Mutations in a minibinder against a fungal N-terminal domain-containing protein

The target was a fungal N-terminal domain-containing protein from Apiospora kogelbergensis.

Target sequence: MAEVLGAVASGVGIAQFAGGIIKTSFRIKKLLEDIKDVPEDLQRHLAQIQLLAPLLAEIDRGPSISNGALLAAADQCRQAALELDVLATDLSHQVQSSKGLQRRFRSLQVVLQKSTIARHEKRVQATIQLLTLAWQLTIYCRQNDLL

Starting binder: MLEEAIKRMKEVAEKRKDPSPPPKELFERIIKVLENPDLDEDVVSVLAMIIEYFIEVLEAKNQ

Predicted starting complex, target first:
């Protein structure tokens, strides 16, 4: 919570954190390009995150963040993005350190982490949905002069 | 905690006299997120905050 509030106060917005999620999702997508039998669920989730980029950028340009639900959702989105970024970095190092190995050994590294990747992606999706819900409520309240 | 918030949200939504579309769509999206069985405790906690905020919105709109 404090890190999100501090980031907002220093000019770092929700879109910057959401942009990090999108960048990390793209890095994971590129790591998966050489792998056969990538789960369709994972591909769909990564594609959905990329389609949310305009909405997340709009949230950052919108009204100042003042409600607790929006701030809490943004903090969870930030935490999920950081966890996914750590995973993407570890996968990149594992893939690069196996550069001299056969293609199937690189694929095996990704396959062995498939459930971990899926778990982190589901968490990212959930936090983006929470952020979207909180944002839609915030906009609705402002458009109707509520709360 | 979350179960109680969901129950209150459903009750307030059912008693609402103004069926404007945006609150209905938001209600349906909240329900769809709740159908996901893999939510961890931190996500559940934030969802509960969102539901409480939604309840406040519905009550304010009813005025």
């Amino acid at each position: 919570m404090a890190e999100v509030l501090g980031a907002v106060a220093s000019g770092v917005g929700i879109a910057q954190f959401a942009g990090g999620i999108i960048k990390t999702s793209f890095r994971i997508k590129k790591l998966l390009e050489d792998i056969k039998d990538v789960p369709e669920d994972l591909q769909r989730h990564l594609a959905q995150i990329q389609l949310l980029a305009p909405l997340l950028a709009e949230i950052d340009r919108g009204p100042s963040i003042s409600n607790g639900a929006l701030l809490a959702a943004a903090d969870q989105c930030r935490q999920a993005a950081l966890e996914l970024d750590v995973l993407a970095t570890d996968l990149s190092h594992q893939v690069q350190s196996s550069k001299g190995l056969q293609r199937r050994f690189r694929s095996l590294q990704v396959v062995l982490q498939k459930s971990t990747i899926a778990r982190h992606e589901k968490r990212v999706q959930a936090t983006i949905q929470l952020l979207t819900l909180a944002w839609q409520l915030t906009i609705y309240c402002r458009q109707n002069d509520l709360l | 905690m979350l179960e109680e918030a969901i129950k209150r949200m459903k009750e307030v939504a059912e008693k609402r006299k103004d069926p404007s579309p945006p609150p209905k769509e938001l209600f349906e999206r909240i329900i769809k997120v709740l159908e996901n069985p893999d939510l961890d405790e931190d996500v559940v906690s934030v969802l509960a905050m969102i539901i409480e905020y939604f309840i406040e919105v519905l009550e304010a709109k009813n005025q």

All structures and binding outcomes reported here were computed, and none was measured.

Variant 1. Following mutation of I to V at position 50, the target was predicted to be bound less well than by the incumbent, the starting design. In the binder's third helix, I50 had rested against target L130, L133 and A134. The variant could not be placed reliably, but losing a methyl group may have left this hydrophobic patch underfilled.

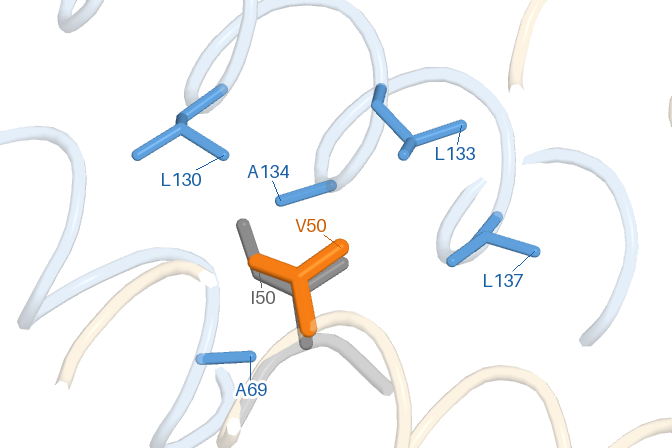
I to V at position 50, with the old side chain gray, the new one orange, and target residues including L130, L133 and A134 blue. These views use one predicted model apiece and draw its polar contacts as dashes; some don't hold up in repeat predictions, and the text doesn't count them.

Variant 2. In the computational screen, R to Y at position 29 was predicted to weaken binding greatly. R29, in the binder's second helix, had lain against target L133. A rigid ring may have fitted poorly where a flexible chain had served, although no dependable model of the complex emerged to support this.

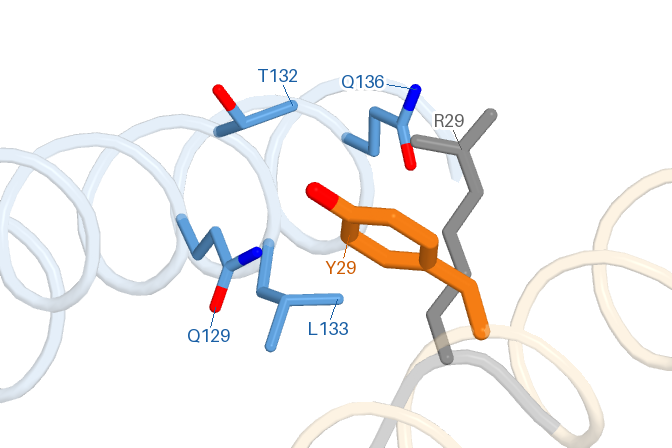
R to Y at position 29, with target Q129, T132, L133 and Q136.

Variant 3. Mutation of V to Q at position 43 was expected to strengthen the complex greatly. In the third helix, V43 had touched target A126 and L130, whereas glutamine kept only L130. Elsewhere, binder L26 gained contact with target Y140, binder V33 reached target L133, and binder N36 formed a hydrogen bond to target Q129. The benefit may therefore have come from better seating of the neighboring helix and loop. This variant became the incumbent.

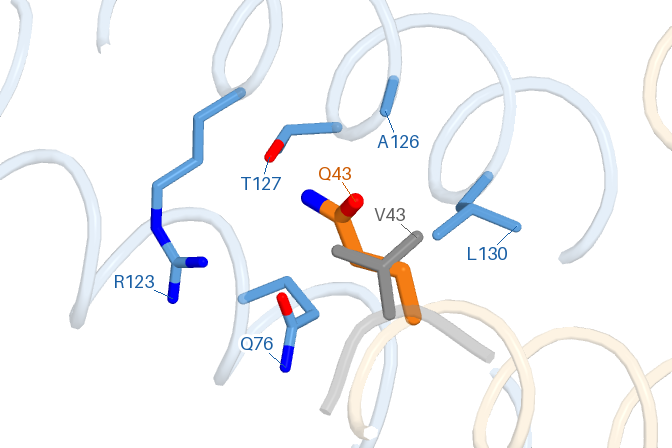
V to Q at position 43, with target residues including R123, A126 and L130.

Variant 4. With I changed to F at position 50, predicted binding was far weaker than the incumbent's. No trustworthy arrangement was obtained for the complex. The aromatic ring was plausibly too bulky for the space that isoleucine occupied among target L130, L133 and A134.

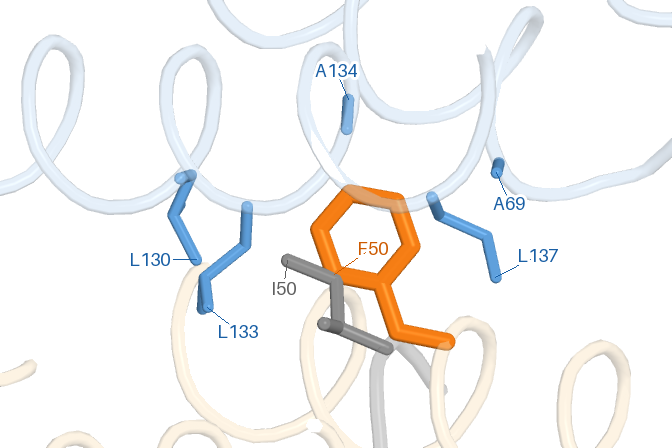
I to F at position 50, with target residues including L130, L133 and A134.

Variant 5. The screen predicted that L to Y at position 39 would weaken binding. This binder loop residue had only grazed target A126, while tyrosine lay against it and hydrogen-bonded to target Q129. However, Q129 lost its contact with binder V33 and its hydrogen bond to binder N36, suggesting that the new interaction displaced more useful ones.

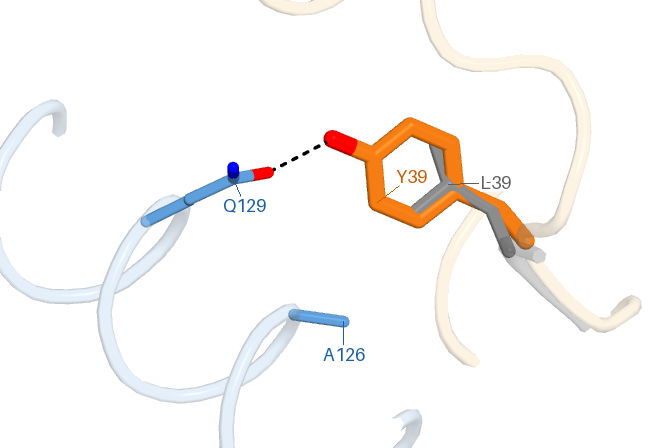
L to Y at position 39, with target A126 and Q129.

Variant 6. Mutation of D to S at position 42 was expected to leave the complex about as stable. Early in the third helix, D42 had made marginal contact with target Q76, and serine formed a hydrogen bond to it. Such a bond may gain little when it competes with water. The incumbent was retained.

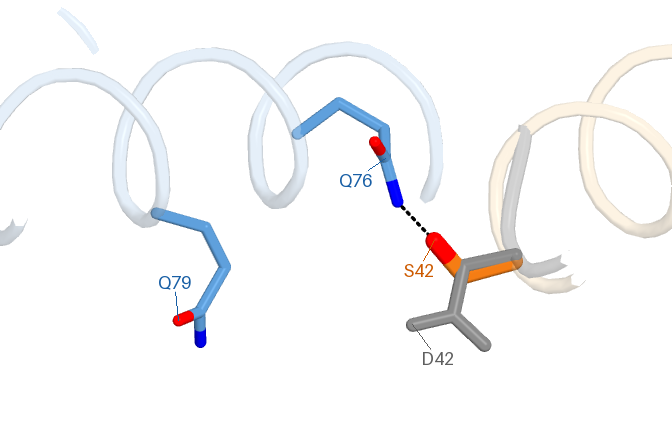
D to S at position 42, with target Q76 and Q79.

Variant 7. After mutation of K to R at position 61, the target was predicted to be bound about as well as by the incumbent. At the end of the third helix, a hydrogen bond to target N144 was exchanged for one to target Y140, apparently an even trade. Lysine was kept.

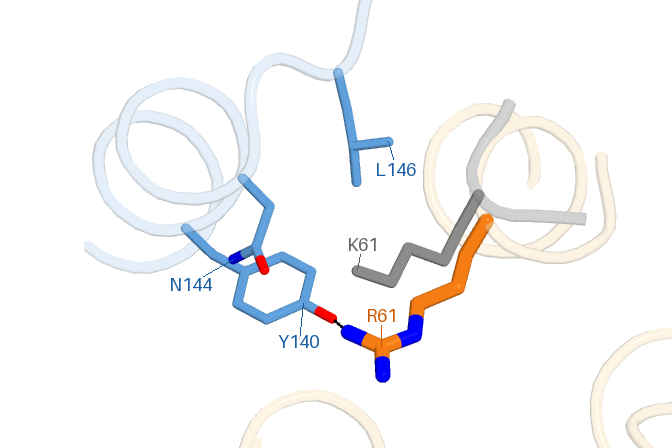
K to R at position 61, with target Y140, N144 and L146.

Variant 8. In the screen, F to V at position 54 lowered predicted binding. Both side chains touched target L137 from the third helix, but with valine, binder L26 lost target Y140 and binder V33 lost target L133. The large ring may have helped to hold the second helix in position.

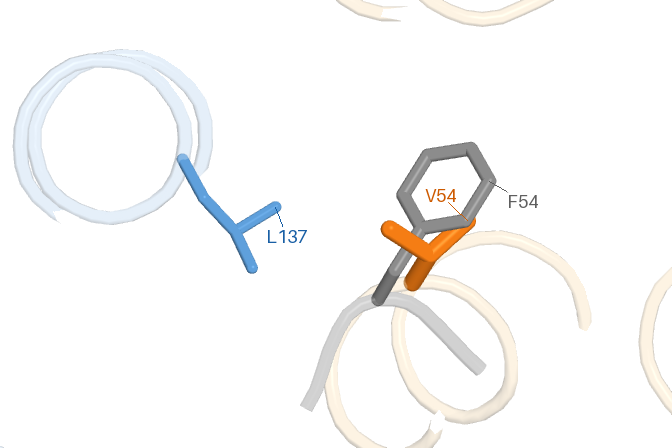
F to V at position 54, with target L137.

Variant 9. Mutation of I to M at position 50 was expected to weaken the complex greatly. Methionine kept target L130, L133 and A134 and added A69, while binder V57 gained target L146, so the contacts did not explain the decline. Together with the valine and phenylalanine results, it suggested that the site favored isoleucine's particular size and branched shape.

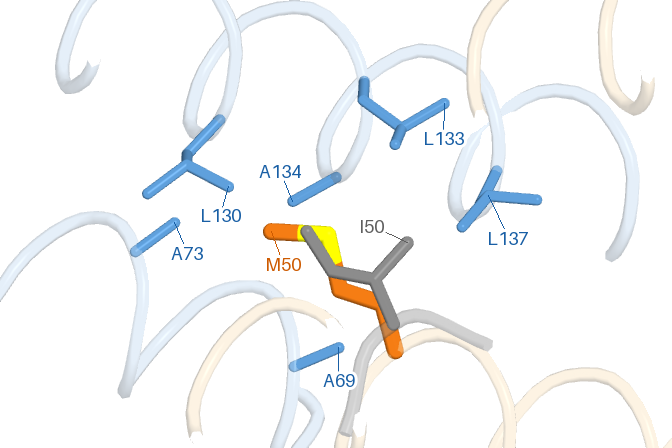
I to M at position 50, with target residues including A69, L130, L133 and A134.

Variant 10. Following mutation of P to K at position 22, the target was predicted to be bound better than by the incumbent. Both residues lay against target Y140 from the start of the second helix, leaving no change in contacts to account for the gain. A long, positively charged side chain may suit the aromatic ring, or removing proline may have relaxed the backbone. This variant became the incumbent.

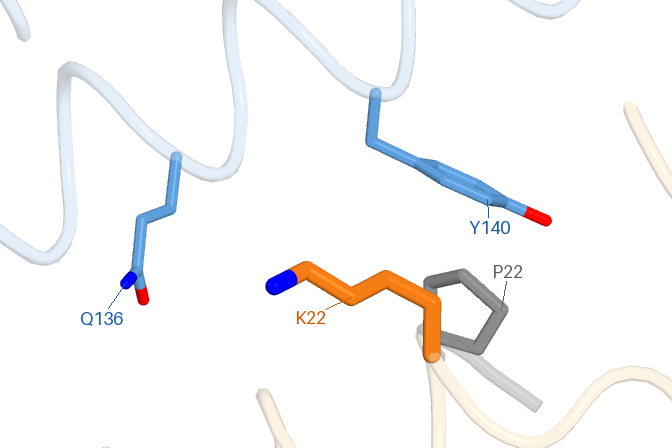
P to K at position 22, with target Q136 and Y140.

Variant 11. The screen predicted little change in binding for V to L at position 33. This second-helix residue kept target Q129 and traded L133 for L130. Binder K22 gained contact with target Q136, but binder N36 lost its hydrogen bond to target Q129. The changes appeared to cancel, and valine stayed.

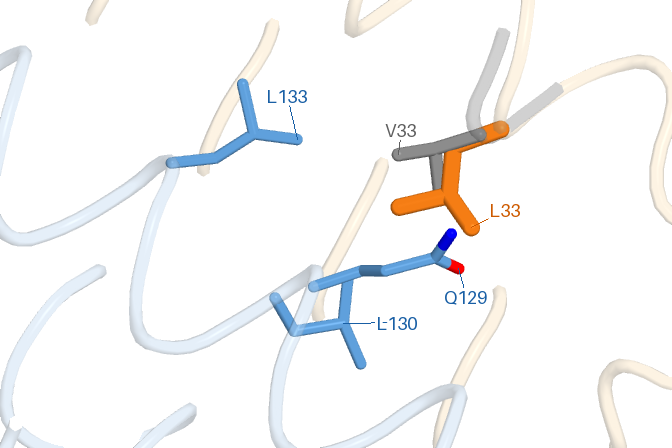
V to L at position 33, with target Q129, L130 and L133.

Variant 12. Mutation of Y to F at position 53 was expected to leave the strength of the complex essentially unchanged. From the third helix, either ring touched target N67, A69, L137, C141 and L147, and phenylalanine added T138. The hydroxyl group thus seemed dispensable, but the mutation was not adopted.

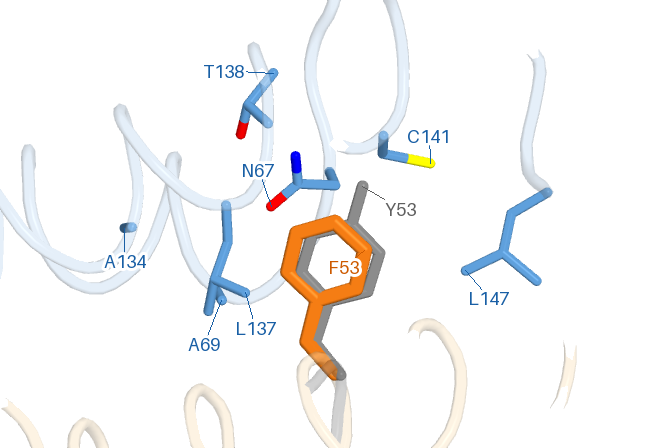
Y to F at position 53, with target residues including N67, A69, L137, T138, C141 and L147.

Variant 13. With M changed to E at position 49, predicted binding roughly matched the incumbent's. In the third helix, M49 had covered target G68, A69 and A72, which glutamate only brushed, while binder A60 gained target L147. Covering these small residues may have contributed little, or the new contact may have compensated. Methionine was retained.

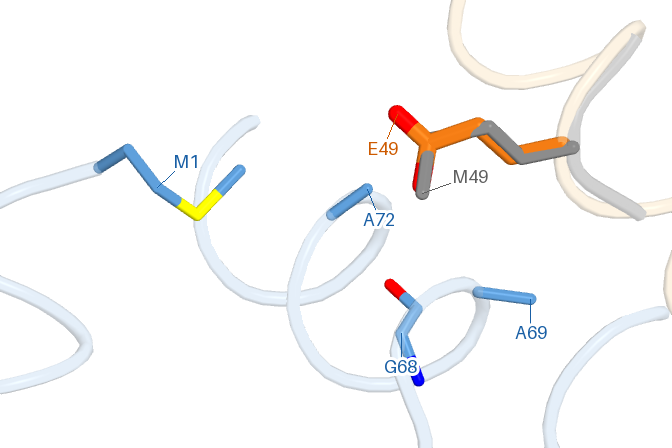
M to E at position 49, with target M1, G68, A69 and A72.

Variant 14. In the screen, P to E at position 23 left predicted binding about the same. Near the start of the second helix, P23 had rested on target Y140, and glutamate largely gave up that contact. New hydrogen bonds to Y140 from binder S20 and K61 possibly offset the loss. The incumbent stood.

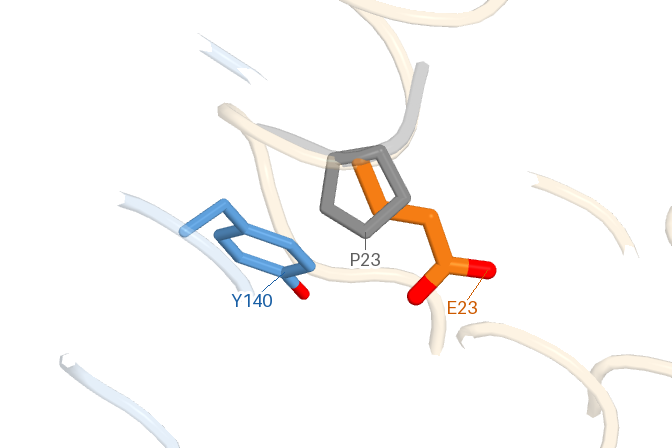
P to E at position 23, with target Y140.

Variant 15. Mutation of P to D at position 23 was expected to make little difference to the complex. Aspartate kept the contact with target Y140 and hydrogen-bonded to it, as did binder S20 and K61. As with glutamate, additional polar bonds to this tyrosine brought no net predicted gain, perhaps because water served it equally well. Proline was kept.

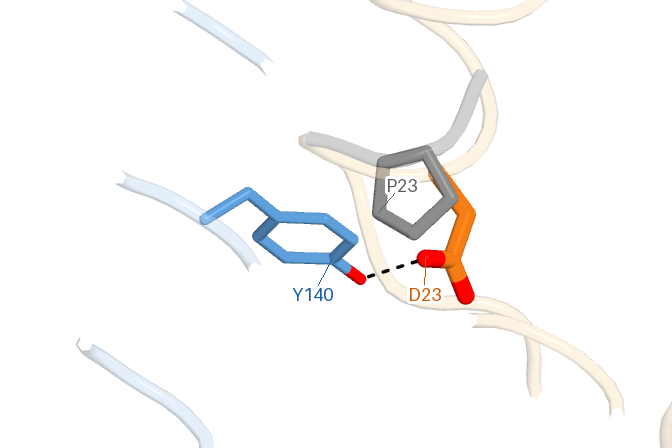
P to D at position 23, with target Y140.

Variant 16. After mutation of K to R at position 22, the target was predicted to be bound about as well as by the incumbent. Arginine also lay against target Y140, although binder R29 lost its contact with target L133. Either long, basic side chain appeared to suit the position, and lysine remained.

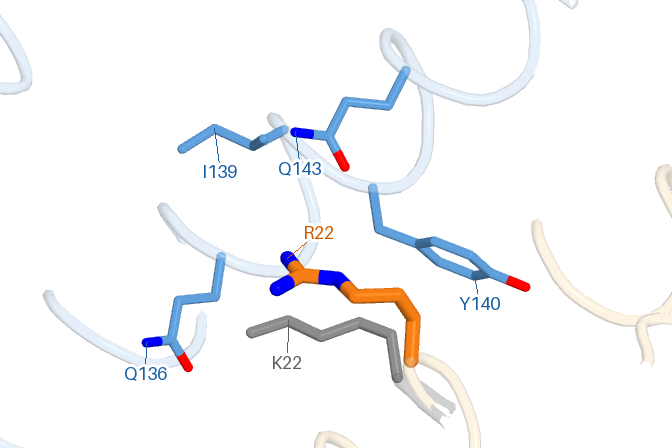
K to R at position 22, with target Q136, I139, Y140 and Q143.

The best design carried two mutations, V to Q at position 43 and P to K at position 22. It was predicted to bind far better than the starting design, and its interface was modelled with confidence.

Final binder: MLEEAIKRMKEVAEKRKDPSPKPKELFERIIKVLENPDLDEDQVSVLAMIIEYFIEVLEAKNQ

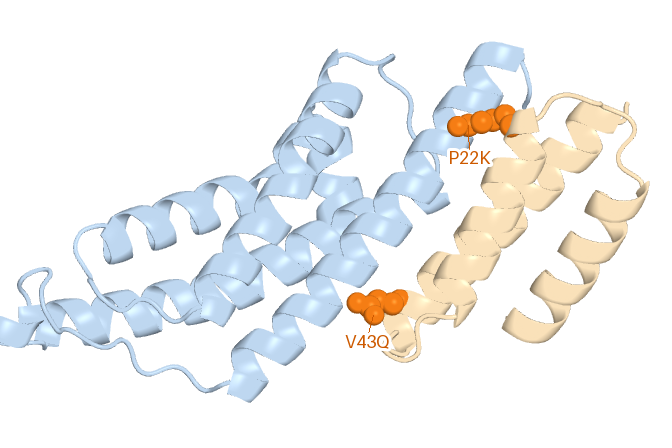
The final complex, with the target pale blue, the binder pale orange, and the side chains that differ from the start as orange spheres.

Overall, the predictions favored a binder whose second and third helices covered target L130, L133, A134, L137 and Y140. The preferred binder residues were isoleucine at 50, a large ring at 54, glutamine over valine at 43, lysine or arginine over proline at 22, and arginine over tyrosine at 29. Either tyrosine or phenylalanine served at 53. Binder L26, I30, V46, L47 and V57 supplied further hydrophobic contact, while binder D38 and D40 formed salt bridges with target K122 and R123, although none of these was varied. Binder positions 23, 33, 42, 49 and 61 tolerated the substitutions tried.

The predictions argued against resizing or reshaping binder residue 50, shrinking 54, or placing tyrosine at 29 or 39. They also gave little reason to add hydrogen bonds for their own sake, especially at the cost of existing contacts with target Q129.